# Fitting a minibinder to a fungal MATH domain protein

The binder covered a surface built from a helix and neighbouring loops, where exposed hydrophobic side chains lie beside a cluster of positive charges. The target was a MATH domain-containing protein from Agaricineae, possibly just one domain of it. All structures here were modelled, so every binding effect is a prediction rather than a measurement.

Target sequence: MHMGDLPDRSPHQPTELNSEELEPGMLYAVLTYRGDLASWNWGFFVSEPTTSPIGSSGTIFHVVSNNPGDEWKLDFEAMDVVSSPLVVTVVRLADVTFLGGYEEIVGKDSLLPIFKTVTIPAKASKQQLAEFSSRTWFLDAIFSLHDCGVLQCDDVWLLEREIRRCAFKAMEKYLENRGWTAYGSERCHSC

Starting binder, a three-helix design of 65 residues: MLTFDEFIKNKPDNREKLVEELLEMFQEFFEDFEEDEDGEEDEDEFYEELERILEALDKRFEEAQ

Here is the predicted structure of the unmutated complex.
């Protein structure tokens, strides 16, 4: 047995995936353009399983704010990741098929109750509201998902760094109008 | 919500702001790499990625003119 006995030690860096490798039953991070190139909208996405291509229909979970200074709210809605001109990168986080099929995963009794436990600051809390973003919500949600046993993430700050690196690496393709890039997380694992 | 193409067309003089945003993000990653004692990533490769991103941005603004 020569060099092949030990595969190259993978760095703790995300693995670029073929964009056609979105999978039903997987929980993804989705980062979308929001008017600048140093920050994004951060959300969670689950693909509907019977669409073609996979990812052309699914559900995004994120927080939204209509205007500066408005309160943020948890929102979930249908999304077409495949054709979106706003998606910069998609990062596979974990297999969540143990929660059931698509309708169970995105329904009222699985991910949604967990996302609802994440604190969203009230408008009267000006300092807290100024420090709040879809990114901070997303990271708090990762912690809650980990704590509930939906996924394993030992260090949410390393995950944040990994995902920002994915967005940076995806930027050339995005700016060339060639769409988004998909990655698999090395910081987040299936349970 | 505006796409990147629509954003450029609505604010065509925003190129310098976008370049500053990219450089700010690059600086944050550079600082992260210096603190990562496990990392053996090539700094030259990281700078090459930035260069390609900046060239892509310039091309988008040229095409929007």
């Amino acid at each position: 047995m020569h060099m092949g006995d030990l595969p190259d030690r993978s760095p703790h860096q995300p693995t670029e995936l073929n964009s056609e490798e979105l999978e039903p039953g997987m929980l993804y991070a989705v980062l979308t353009y929001r008017g600048d190139l140093a920050s994004w909208n951060w959300g969670f996405f689950v693909s509907e399983p019977t669409t073609s291509p996979i990812g052309s229909s699914g559900t995004i979970f994120h927080v939204v704010s209509n205007n500066p200074g408005d309160e943020w709210k948890l929102d979930f809605e249908a999304m077409d990741v495949v054709s979106s001109p706003l998606v910069v990168t998609v990062v596979r986080l974990a297999d969540v098929t143990f929660l059931g099929g698509y309708e169970e995963i995105v329904g009222k009794d699985s991910l949604l109750p967990i996302f609802k436990t994440v604190t969203i600051p009230a408008k009267a809390s000006k300092q807290q509201l100024a420090e709040f973003s879809s990114r901070t919500w997303f990271l708090d949600a990762i912690f809650s998902l980990h704590d509930c046993g939906v996924l394993q993430c030992d260090d949410v700050w390393l995950l944040e760094r990994e995902i920002r690196r994915c967005a940076f690496k995806a930027m050339e393709k995005y700016l060339e109008n060639r769409g988004w890039t998909a990655y698999g997380s090395e910081r987040c694992h299936s349970c | 919500m505006l796409t990147f193409d629509e954003f450029i067309k609505n604010k065509p003089d925003n190129r310098e702001k976008l370049v500053e945003e990219l450089l700010e993000m690059f600086q944050e990653f550079f600082e992260d790499f210096e603190e990562d004692e496990d990392g053996e990533e090539d700094e030259d490769e990281f700078y090459e990625e930035l260069e390609r991103i900046l060239e892509a941005l310039d091309k988008r603004f040229e095409e929007a003119q």

## 1. F7→V and F46→L

Predicted affinity after F7→V and F46→L improved over the starting design. In the binder's first helix, V7 still lay against target Y33. In the third, L46 kept the phenylalanine's contact with target R165 but lost F168 in this model. These contacts do not explain the gain, and neither edit was tested alone. Both entered the running best.

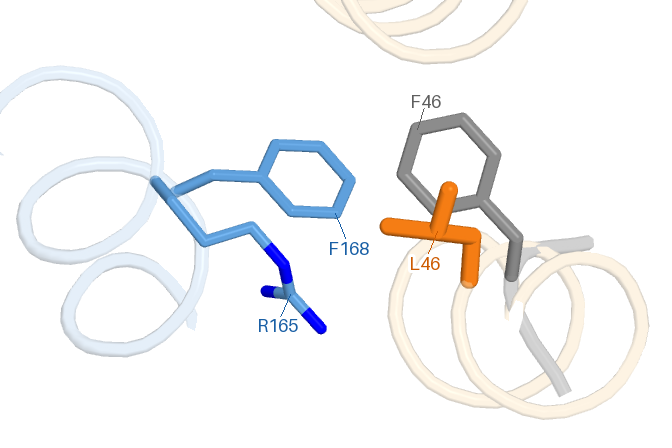
F46→L beside target R165 and F168, with the old side chain gray, the new one orange and target residues blue. These views use one predicted model apiece and draw its polar contacts as dashes; the text follows the consensus of the predictions, so the two can differ.

## 2. V7→Q and L57→F

The complex bearing V7→Q and L57→F was predicted to be much looser than with the running best. Q7 hydrogen-bonded to the backbone of target G35, and F57 pressed on target L37 and L175, which leucine had only grazed. However, the binder shifted, and its E21 lost hold of target L37. The added bulk may have displaced it. Both edits were dropped.

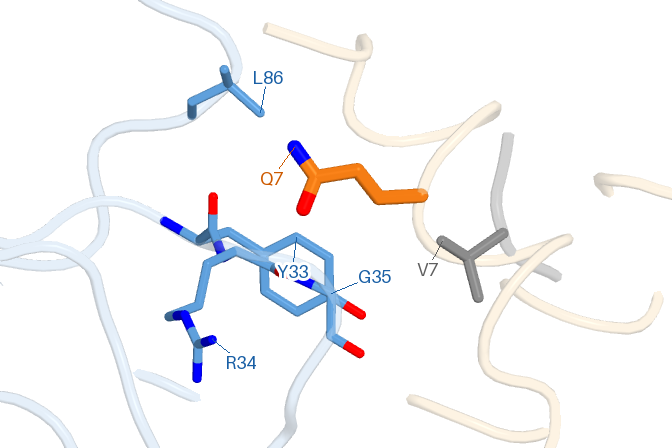
V7→Q with target Y33, R34, G35 and L86.

## 3. L57→E

The L57→E form was predicted to grip the target far less tightly, and it was discarded. No reliable binding arrangement emerged. The original leucine, in the third helix, faced target L37 and L175, and a charge is probably costly in such greasy surroundings.

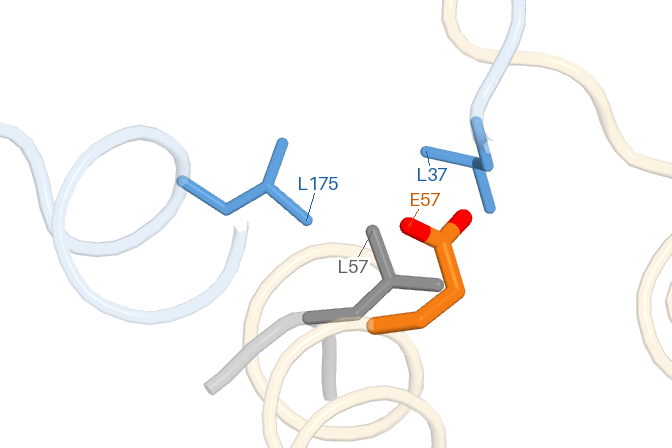
L57→E near target L37 and L175.

## 4. E24→R

E24→R left predicted affinity about level. The glutamate, in the second helix, had skimmed target A38, while arginine formed a salt bridge with target D36. Elsewhere, binder E49 lost its bridge to target K169, perhaps cancelling any benefit. E24 stayed.

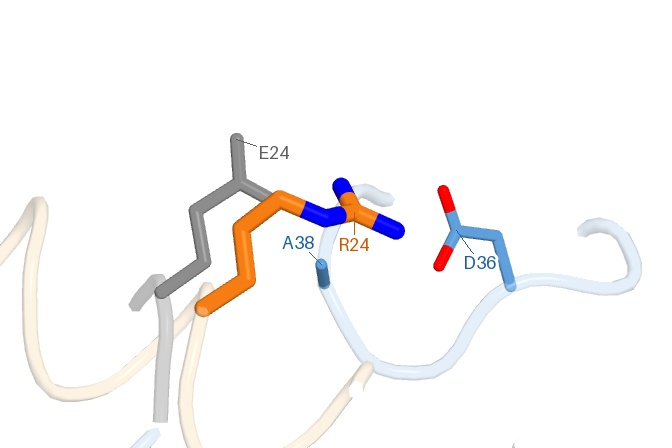
E24→R with target D36 and A38.

## 5. F29→L

The F29→L mutant was predicted to bind more avidly than the running best, which it replaced. Leucine met the same target residues as the ring had: R164, R165 and F168. Binder L22 now reached target M171, and binder E45 paired with target R165. The smaller side chain may have let the second helix and its neighbour settle more comfortably.

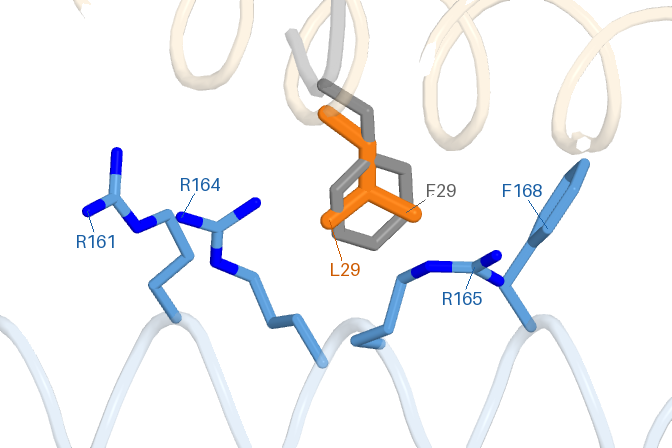
F29→L among target R161, R164, R165 and F168.

## 6. E24→P

Predicted affinity after E24→P fell. Proline gave up the contact with target A38, and nearby binder E21 came away from target D36 and L37. Since arginine had been tolerated here, the likely cause was proline's backbone, which lacks the amide hydrogen a helix needs. The edit was not kept.

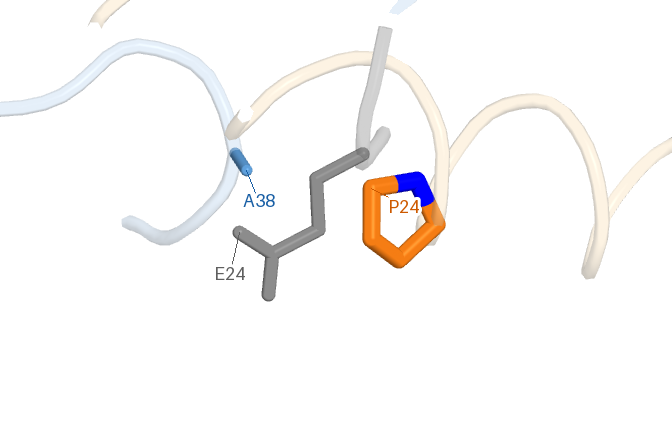
E24→P beside target A38.

## 7. E45→D

The complex bearing E45→D was expected to be about as tight as with the running best. In the third helix, E45 had hydrogen-bonded to target Q13 and formed salt bridges with R165 and K169. The shorter aspartate made no lasting contact, but binder E41 picked up target Q13 and R165, apparently standing in for it. E45 was retained.

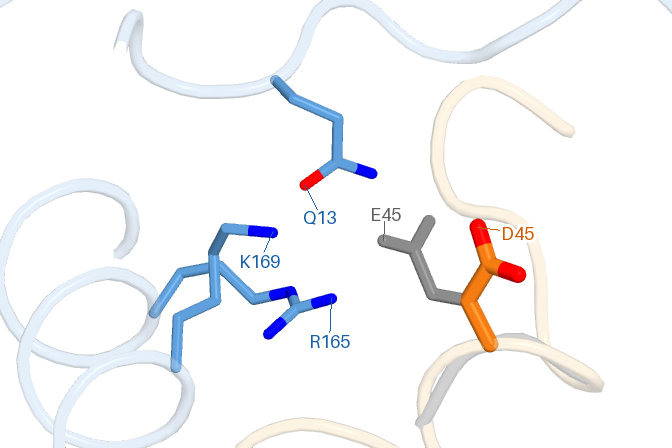
E45→D with target Q13, R165 and K169.

## 8. E21→Q and D42→E

The form carrying E21→Q and D42→E was predicted to grip the target more tightly. In the second helix, Q21 preserved the hydrogen bond to the backbone of target L37 while removing a negative charge beside target D36. In the third, D42 had only brushed target Q13, whereas the longer E42 reached a salt bridge with target R165. Either change could account for the gain, and both were carried forward.

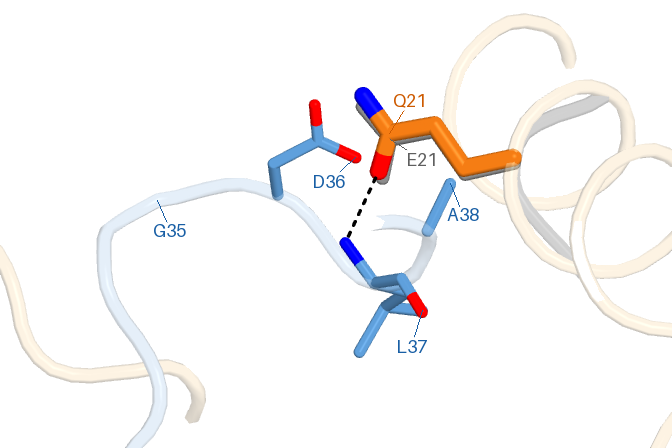
E21→Q alongside target G35, D36, L37 and A38.

## 9. L18→F

L18→F brought a predicted gain in affinity and joined the running best. Both side chains rested on target L37 from the second helix, but the ring probably covered it more fully. Binder Q21 also gained contact with target A38, and binder L57 with target L175, suggesting a snugger fit nearby.

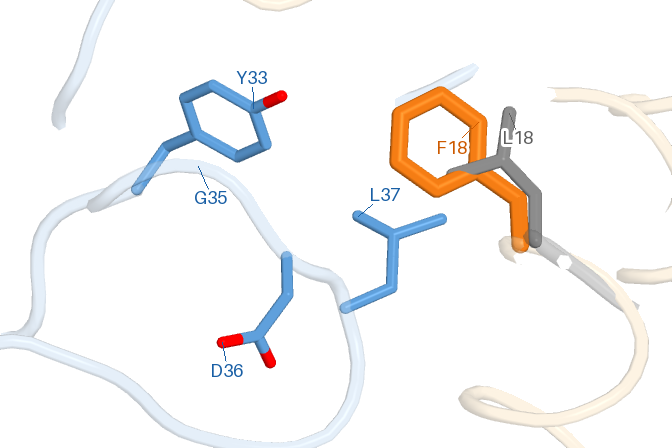
L18→F with target Y33, G35, D36 and L37.

## 10. A56→V

The A56→V mutant was expected to bind about as well as the running best. From the third helix, valine leaned on target L175 and E176, which alanine had scarcely reached. Meanwhile binder F4 lost target Y174, and binder R60 stopped packing against target L175. This looked like an even trade, and A56 remained.

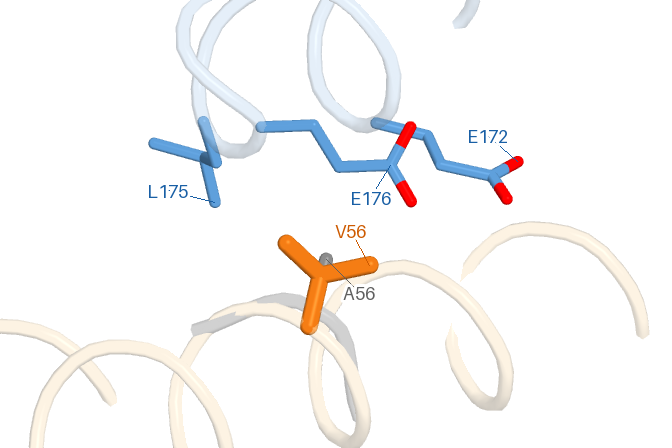
A56→V facing target E172, L175 and E176.

## 11. L2→E and E45→Q

Predicted affinity after L2→E and E45→Q was essentially unchanged. Binder position 2, in the opening loop, only skirted target Y33 with either side chain. Q45 gave up the hydrogen bond to target Q13 and the salt bridge to R165, perhaps cheaply because other binder acids lay close by. Neither edit was adopted.

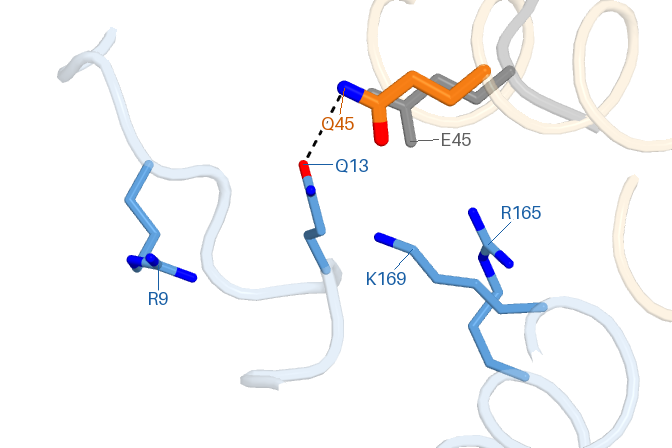
E45→Q with target R9, Q13, R165 and K169.

## 12. D32→E and A56→V

The complex bearing D32→E and A56→V was computed to be about as strong as that of the running best. In the second helix, E32 reproduced aspartate's packing on target R161 and its salt bridge to R164, so either acid seemed long enough. V56 repeated its earlier trade of contacts. Both edits were set aside.

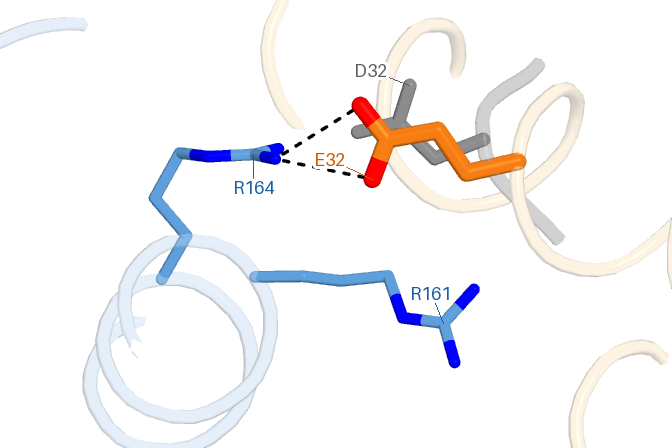
D32→E beside target R161 and R164.

## 13. D5→S and E45→Q

The form with D5→S and E45→Q was predicted to grip about as tightly as the running best. In the first helix, D5 had made no stable target contact, and serine only approached target N177. Q45 touched target Q13 without glutamate's polar bonds, again suggesting that this charge was dispensable. Neither edit went forward.

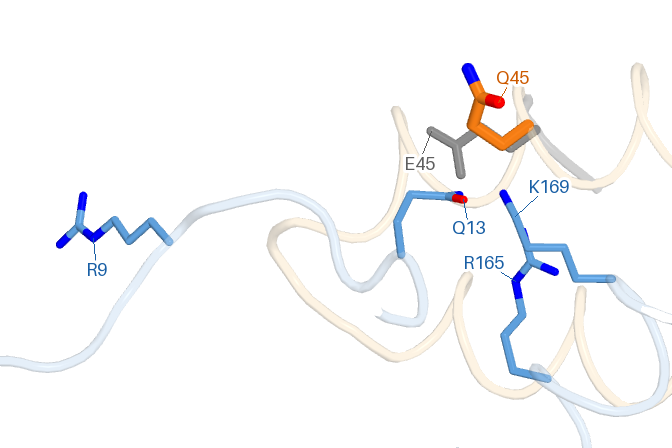
E45→Q near target R9, Q13, R165 and K169.

## 14. Q21→W and L57→I

Q21→W with L57→I gave a predicted loss of affinity. Tryptophan left target D36 and L37, moved its hydrogen bond to the backbone of A38 and spread over S39 and W40. I57 kept leucine's contact with target L175. Binder L22 lost target L37, and binder M25 and E49 lost packing on target F168. The large ring may have levered the helix away, though I57 could also have contributed. Both were rejected.

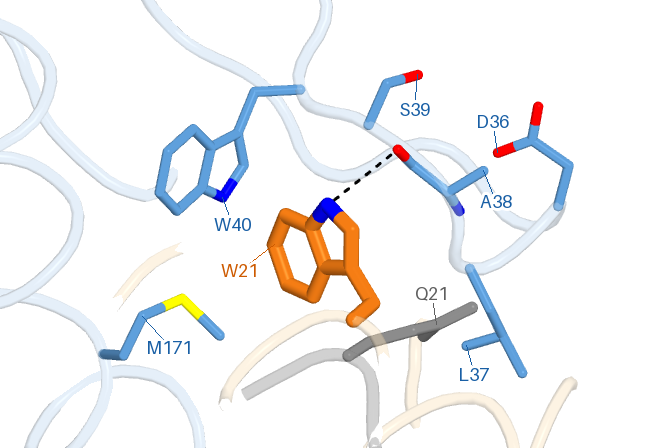
Q21→W with target D36, L37, A38, S39, W40 and M171.

## 15. F18→D and L46→V

The F18→D and L46→V mutant was predicted to bind far less avidly than the running best, and it found no dependable docking position. Aspartate replaced the ring covering target L37 with a charge, probably unwelcome there and near target D36. Valine shortened the side chain that by then touched both R165 and F168 of the target. Their separate costs are unknown, and neither was kept.

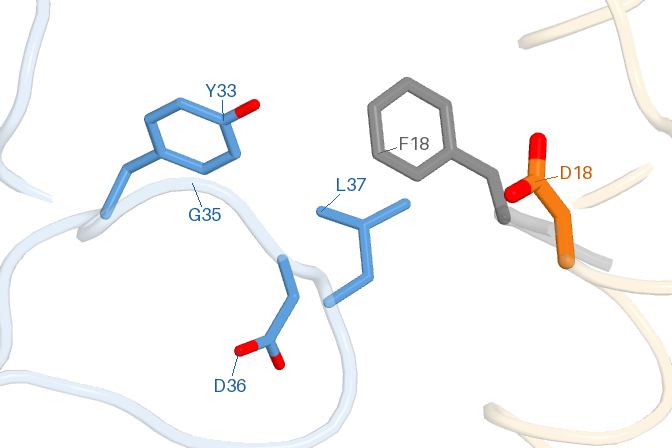
F18→D, laid onto the earlier design's pose, with target Y33, G35, D36 and L37.

## What the target wants

The best design overall was mutant 9, combining F7→V, L18→F, E21→Q, F29→L, D42→E and F46→L. It was predicted to bind far better than the start, with a confidently modelled interface.

Final binder: MLTFDEVIKNKPDNREKFVEQLLEMFQELFEDFEEDEDGEEEEDELYEELERILEALDKRFEEAQ

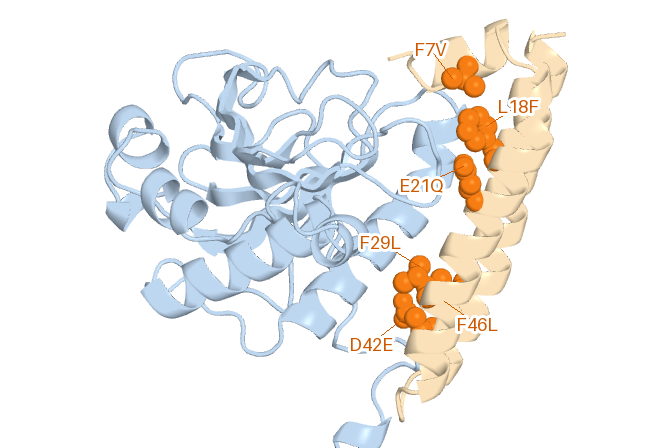
The final complex, with the target pale blue, the binder pale orange and side chains that differ from the start as orange spheres.

The predictions favor hydrophobic cover of target L37, F168, M171 and L175, supplied by binder F4, F18, L22, M25, F26, L46, L50, I53 and L57. Size mattered by position: phenylalanine beat leucine at binder 18, while leucine beat phenylalanine at 29.

Around this core, the models favor binder acids at 32, 36, 42 and 49 facing target R161, R164, R165 and K169, although the charge at 45 appeared optional. They also favor a neutral hydrogen-bond donor at binder 21, beside target D36 and the L37 backbone.

They argue against a negative charge at binder 57 and proline at 24. On the weaker evidence of paired edits, they also discourage an acid at 18 and large rings at 21 or 57.